# Designing a Minibinder for a Phage gp6-like Connector Protein

The target was the phage gp6-like head-tail connector protein from Rhizobium rhizogenes.

Target sequence: MLDPIDLVTLEAAKRRLRILHDDEDDSIQDMVTEASAAIIDYVKLDDDELAALSGIQQHTARLACLNLVKWLYNDKDGQLGVKVASGYLPESVTMGLHRIRMPALA

Starting binder sequence: SKRKALLDIINELQKLIKEGKIKNPEDVKIEDVEKILKKYKKEFKELLQIDLNDPDDILDNIEILAAVAIDWDFYKEYYLKKYP

In silico complex, binder last:
């Protein structure tokens, strides 16, 4: 079953990571799903709002997702993964996303 | 300081946009940003975690920064408060 919230394909993620083998496909797919969910939650858009994003906004969200997948892939001790599960995103991921959604009020 | 580095990076990107070397964020080339990457190597690693040996990583992150530079007036107050 396809995860309806995946912002990028597994193949796009593998190309970005420069991975040519299939040995890590399940793990990388999990990272894609986790990264996509974290970004969608950060921007706090529902499905209709996500579908209404401009091409540039969608492109920016995909770049942010690929960036976050790279961070997760290189996360040797899982510290970033724990932070992302609690709502943290690196600055390189959030910079472009602020064009889609204003920073959340505390 | 990270604020000064960010402002300088944004200013340099805005110059390239004005000169027509960057029309869209996706059009940026490594040779266009080479001086900026060299000068702010530490800040790029700390802010963006760019792998400077990976041209695709450089370009993806610079594309995001270029998009911010186009609309910098919207982002400026947020980032100036964030980086003392």
């Amino acid at each position: 079953m396809l995860d309806p919230i995946d912002l990028v394909t597994l193949e796009a993620a593998k190309r970005r990571l420069r991975i040519l083998h299939d040995d890590e496909d399940d793990s990388i797919q999990d990272m894609v799903t986790e990264a996509s969910a974290a970004i969608i939650d950060y921007v706090k858009l529902d499905d209709d709002e996500l579908a209404a994003l401009s091409g540039i906004q969608q492109h920016t969200a995909r770049l942010a997702c690929l960036n976050l997948v790279k961070w997760l892939y290189n996360d040797k001790d899982g510290q970033l993964g724990v932070k992302v599960a609690s709502g943290y995103l690196p600055e390189s991921v959030t910079m472009g996303l602020h064009r889609i959604r204003m920073p959340a009020l505390a | 300081s990270k604020r000064k580095a960010l402002l300088d990076i944004i200013n340099e990107l805005q110059k390239l946009i004005k000169e027509g070397k960057i029309k869209n964020p996706e059009d940026v080339k490594i040779e266009d940003v080479e001086k900026i990457l060299k000068k702010y190597k530490k800040e790029f690693k700390e802010l963006l975690q760019i792998d400077l040996n990976d041209p695709d990583d450089i370009l993806d992150n610079i594309e995001i920064l270029a998009a911010v530079a186009i609309d910098w007036d919207f982002y400026k107050e947020y980032y100036l408060k964030k980086y003392p």

All structures and binding effects described here were predicted by computation, not measured in the laboratory.

## Charged and polar contacts

The Asp54Trp/Asp57Tyr variant was predicted to be a weaker binder than the starting design. Binder Asp54 had formed salt bridges with target Arg16 and Arg18, and Asp57 with target Arg16 and Lys70. The variant could not be placed reliably on the target, perhaps because bulky, neutral rings had replaced both acids facing this basic patch.

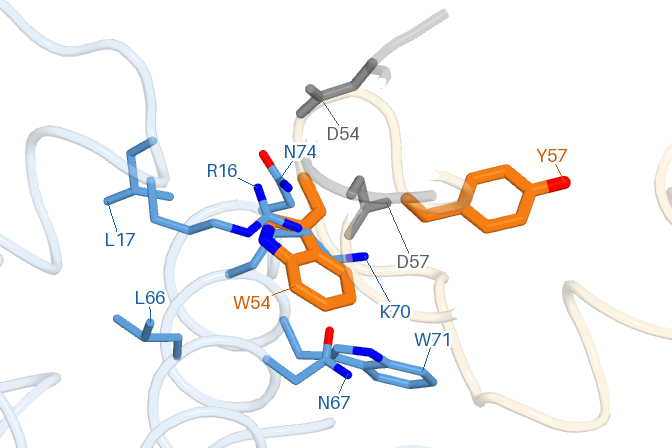
Asp54Trp and Asp57Tyr laid onto the earlier pose near target Arg16, Lys70 and Trp71, with old side chains gray, new ones orange and target residues blue. These views use one predicted model apiece and draw its polar contacts as dashes; some don't hold up in repeat predictions, and the text doesn't count them.

When Asp56Ala and Tyr75Phe were applied, predicted binding went down. Binder Asp56 had only grazed target Arg16 and Arg18, while Tyr75 had rested against target His98 and Arg99 and hydrogen-bonded to the Arg99 backbone. Both changes removed polar groups, but without a dependable model of the complex, neither could be singled out.

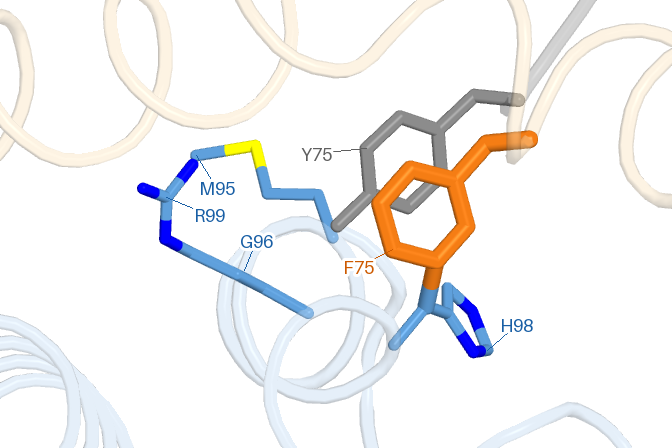
Tyr75Phe near target Gly96, His98 and Arg99.

With Leu6Phe, Asp57Ile and Lys82Leu, the binder was expected to hold the target less firmly than the current lead, still the starting design. Binder Leu6 had lain at the fringe of target Met95. The other changes removed the charges pairing Asp57 with target Arg16 and Lys70, and Lys82 with target Glu91. No clear binding geometry emerged, and the combined loss of these pairings may have contributed.

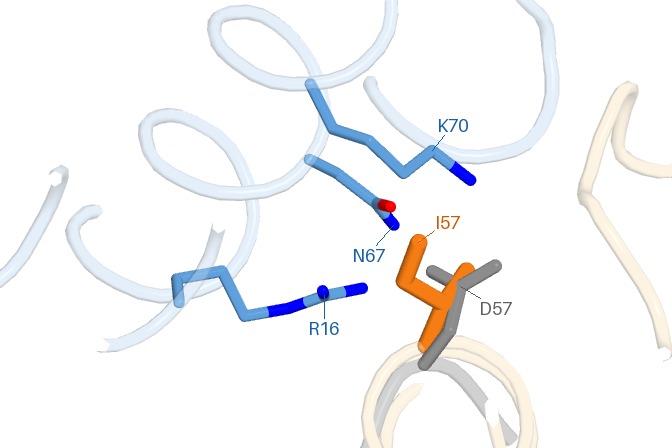
Asp57Ile laid onto the earlier pose near target Arg16, Asn67 and Lys70.

## Around target Ser92, Met95 and Asn67

The predicted effect of Leu48Lys with Tyr79Glu was to reduce binding. Binder Leu48 had leaned on target Ser92, and Tyr79 on target Met95. The variant's position was uncertain, but charged groups are costly to bury and probably suited these packing sites poorly.

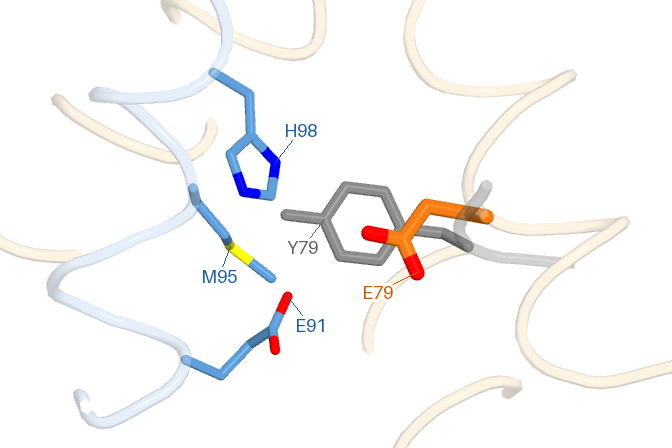
Tyr79Glu laid onto the earlier pose near target Glu91, Met95 and His98.

The Asn61Lys/Ile70Val/Lys82Pro variant, set against the current lead, was modelled as a weaker binder. Binder Asn61 had hydrogen-bonded to target Asn67, whereas Ile70 had made no lasting contact. Proline removed the charge that paired Lys82 with target Glu91 and may also have distorted the binder's third helix. The model did not settle on an arrangement.

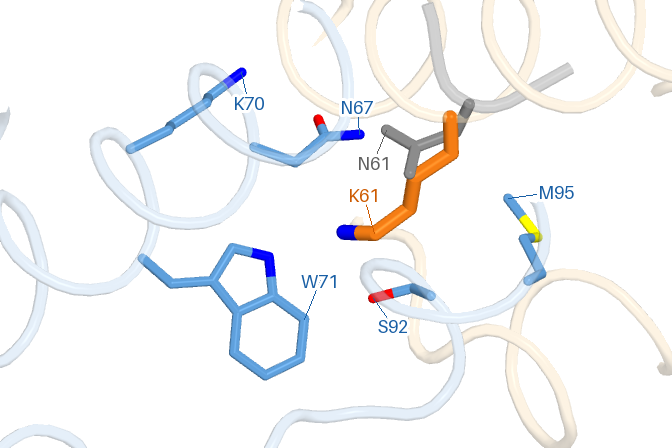
Asn61Lys near target Asn67, Lys70, Trp71 and Ser92.

Applying Asn61His, Ile70Gln and Tyr79Lys lowered predicted binding. This variant again replaced the amide that bonded to target Asn67 and put a charge where binder Tyr79 had met target Met95. It too could not be positioned reliably. The repetition suggested that Asn61 and Tyr79 were useful, although the accompanying change at binder Ile70 clouded the inference.

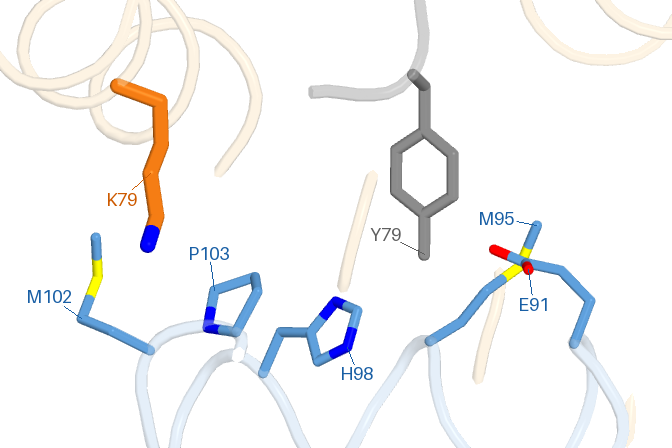
Tyr79Lys laid onto the earlier pose near target Glu91, Met95 and His98.

With Leu47Val, Leu65Gly and Asp71Ser, the binder was predicted to grip the target less firmly. Binder Leu47 had only brushed target Glu91 and Ser92, and Asp71 target Arg99, but Leu65 had packed against target Met95. No trustworthy complex was obtained. Glycine offers no side chain for packing and tends to loosen helices, making it a plausible cause.

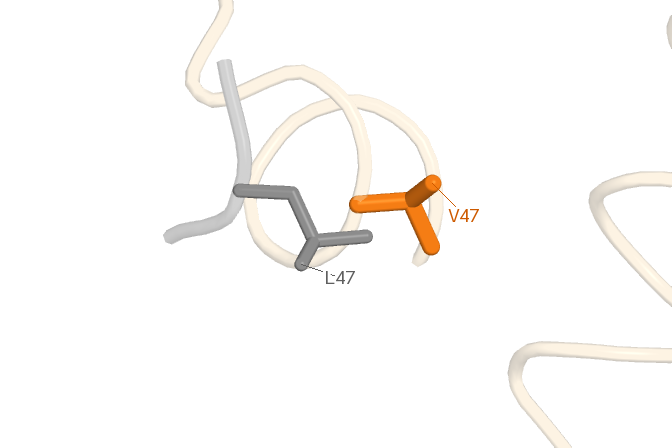
Leu47Val, with no target residue close enough to be drawn.

What Leu48Phe and Asp60Ser did to predicted binding was improve it. The larger Phe48 kept the contact with target Ser92 and also reached Met95. Ser60 traded a salt bridge with target Arg16 for hydrogen bonds to Arg16 and Asn67, suggesting that a small, neutral polar group could serve here. Elsewhere, binder Phe74 met target His98 and Tyr75 bonded to the target's Gly96 backbone, while Tyr78 left target Pro103. Both changes were carried into the new lead.

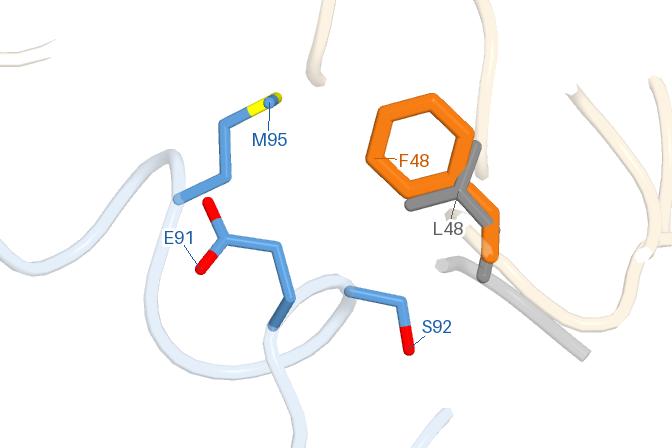
Leu48Phe near target Glu91, Ser92 and Met95.

## Target Lys70, Trp71 and His59

The Asp57Met/Tyr75Asn variant was computed to be a stronger binder than the current lead. Met57 gave up the salt bridges to target Arg16 and Lys70 and lay against target Asn67, Lys70 and Trp71. Its flexible, unbranched chain may have fitted where tyrosine and isoleucine had not. Binder Asp54 switched from target Arg18 to Lys70, Asp56 settled against Arg16, and Asn61 bonded to Asn67.

Asn75 lost the tyrosine's packing and its hydrogen bonds to the target backbone, retaining only a faint contact with target Arg99. Binder Gln49 and Val68 also lost packing against target Trp71 and Met95, respectively. Evidently neither the charge at binder position 57 nor the ring at 75 was indispensable. Both changes were kept.

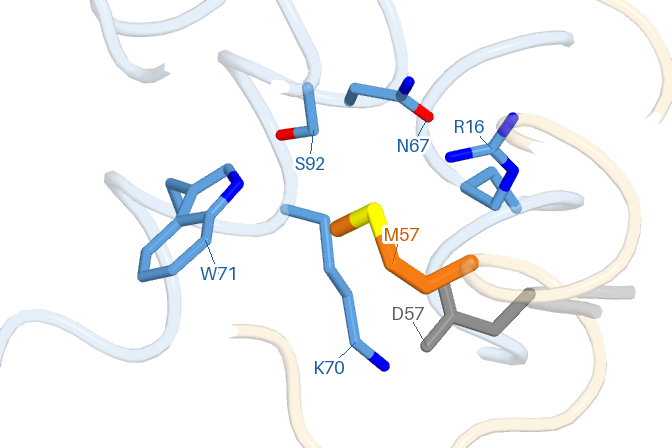
Asp57Met near target Asn67, Lys70 and Trp71.

When Glu26Lys, Gln49Asp and Glu63Gln were applied, predicted binding went up. Lys26 still lay against target His59, and Asp49, like the glutamine, hardly reached target Trp71. Gln63 preserved the hydrogen bond to target His59 but stopped packing against Leu63. Binder Val68 regained target Met95 and Phe74 gained contact with His98 and Pro103, while Pro25, Tyr78 and Lys82 lost some packing. These shifts did not clearly explain the gain, though reduced negative charge near His59 may have helped. This variant became the current lead.

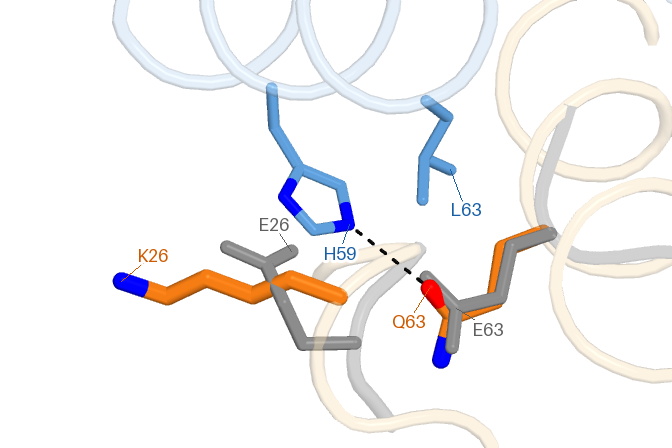
Glu63Gln and Glu26Lys near target His59 and Leu63.

With Lys26Val, Asp54Ser and Leu65Ile, the binder was predicted to hold the target far less firmly. The changes shortened the side chain resting on target His59, removed the acid paired with target Lys70, and reshaped a contact with target Met95. The variant had no well-defined placement, so any of them could have been responsible.

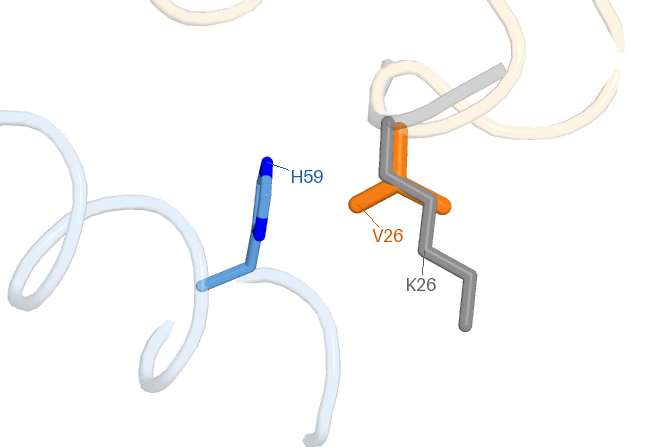
Lys26Val beside target His59.

## The hydrophobic patch and target Arg99

The modelled effect of Phe48Tyr, Ile64Glu and Tyr78Leu was to reduce binding sharply. Binder Phe48 had contacted target Glu91, Ser92 and Met95, and Tyr78 target His98. Ile64 had sat against target Leu63 and Met95, nonpolar neighbours that could offer glutamate no compensating charge. That mismatch was a likely contributor, although the complex was too uncertain to show it.

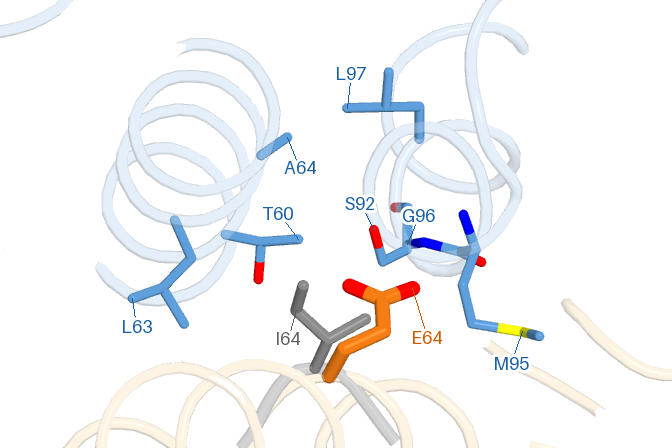
Ile64Glu laid onto the earlier pose near target Thr60, Leu63 and Met95.

The Leu47Phe/Ala67Pro variant, set against the current lead, was a weaker binder in the predictions. Phe47 remained peripheral, near target Glu91, while Pro67 packed against target Ile56, which alanine had only skimmed. Binder Phe48 and Asp49 gained hydrogen bonds to the target backbone at Ser92 and Glu91, respectively, but Phe48 lost its packing on those residues and Ser60 lost its bond to target Asn67. These losses, or strain from proline within a helix, may have outweighed the gains.

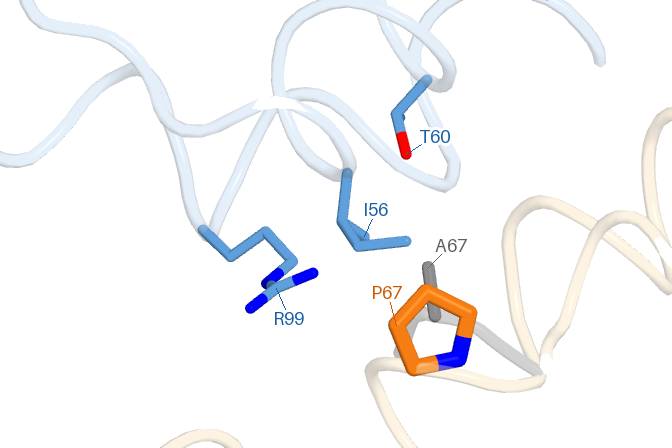
Ala67Pro near target Ile56, Thr60 and Arg99.

Applying Phe48Tyr and Asp71Asn made predicted binding fall steeply. Tyr48 kept contact with target Glu91 and Met95 but lost Ser92, and binder Phe74 left target Met102. Asp71 had formed a salt bridge with target Arg99, which neutral Asn71 scarcely reached. Both that lost pairing and a poorly accommodated tyrosine hydroxyl were plausible causes.

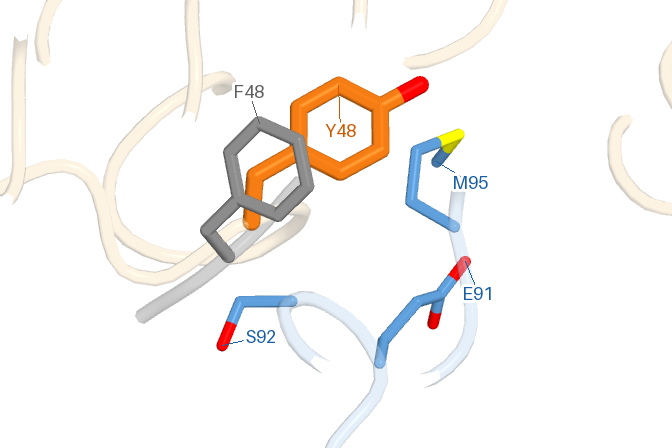
Phe48Tyr near target Glu91, Ser92 and Met95.

With Ile64Pro, Ala67Val and Phe74Trp, the binder was expected to hold the target much less firmly. Proline replaced the isoleucine touching target Leu63 and Met95, and valine added bulk near target Ile56 and Thr60. Tryptophan enlarged a ring already lying against target His98, Arg99, Met102, Pro103 and Ala104. No reliable arrangement was found, possibly because of helix disruption or crowding.

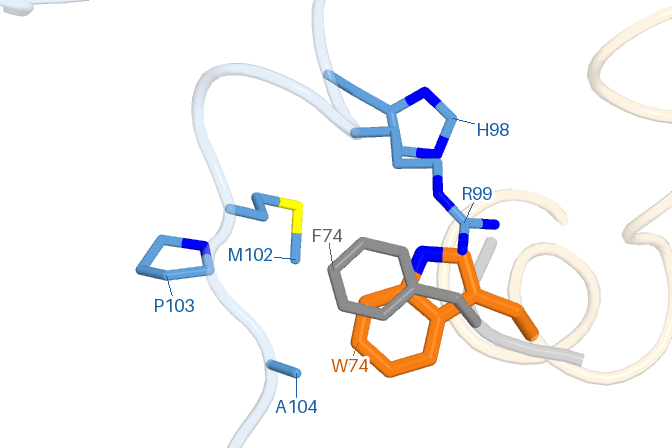
Phe74Trp near target His98, Arg99, Met102 and Pro103.

What Leu47Lys, Phe48Leu and Tyr78Ile did to predicted binding was improve it. Lys47 stayed at the margin, near target Glu91. The restored Leu48 kept its contact with target Met95 and formed a backbone-to-backbone hydrogen bond with target Ser92. Binder Asp49 moved against target Pro90 and Glu91, bonding to the Glu91 backbone, while Ile78 reached target Arg99 as well as His98.

Binder Ser60 lost its bond to target Asn67, and Val68 and Asp71 lost some packing. The smaller leucine may have let the backbones approach, although similar bonds had appeared with phenylalanine in the Leu47Phe/Ala67Pro variant. All three changes were kept.

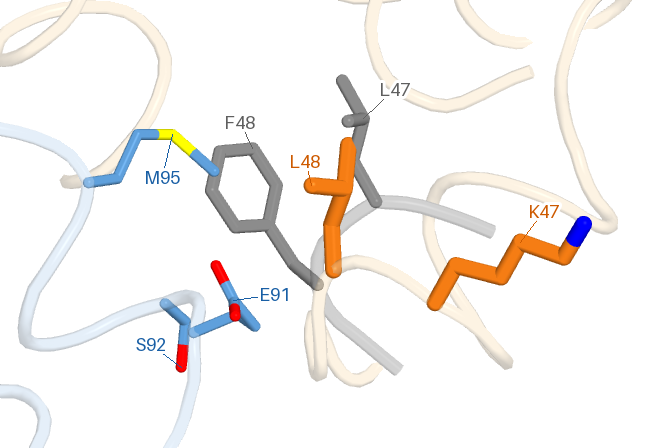
Phe48Leu and Leu47Lys near target Glu91, Ser92 and Met95.

## The complete interface

This last variant was the best design, with a confidently modelled interface and far stronger predicted binding than the start. It carried Glu26Lys, Leu47Lys, Gln49Asp, Asp57Met, Asp60Ser, Glu63Gln, Tyr75Asn and Tyr78Ile, with position 48 back to leucine.

Final binder sequence: SKRKALLDIINELQKLIKEGKIKNPKDVKIEDVEKILKKYKKEFKEKLDIDLNDPDMILSNIQILAAVAIDWDFNKEIYLKKYP

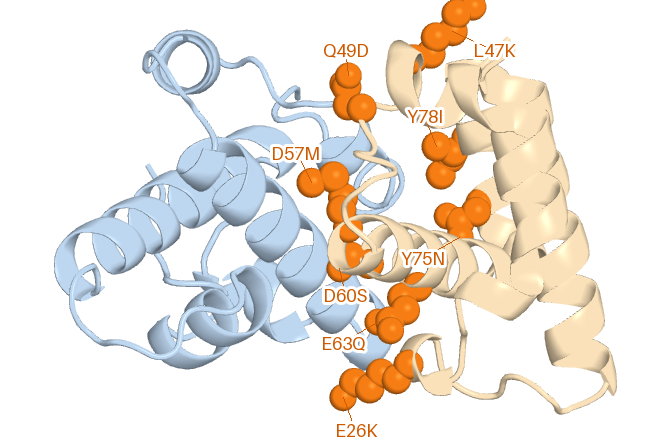
The final complex, with the target pale blue, the binder pale orange and side chains that differ from the start shown as orange spheres.

Because changes always came in groups, individual preferences remained inferences. The predictions favored hydrophobic cover for target Met95 and Leu63, chiefly from binder Leu48, Ile64 and Leu65. They also favored flexible Met57 against target Lys70 and Trp71, and Phe74, Ile78 and Tyr79 along target His98 and Arg99.

Around this packing, the favored design paired binder Asp54, Asp56 and Asp71 with target Lys70, Arg18 and Arg99, respectively. Neutral Ser60, Asn61 and Gln63 supplied hydrogen bonds to target Arg16, Asn67 and His59, while Leu48 and Asp49 bonded to the target backbone at Ser92 and Glu91.

The predictions disfavored variants that put proline or glycine in the binder's third helix, a charge at binder position 48, 64 or 79, or tyrosine at 48. They likewise disfavored those that replaced Asn61 or gave up the acid at 54 or 71.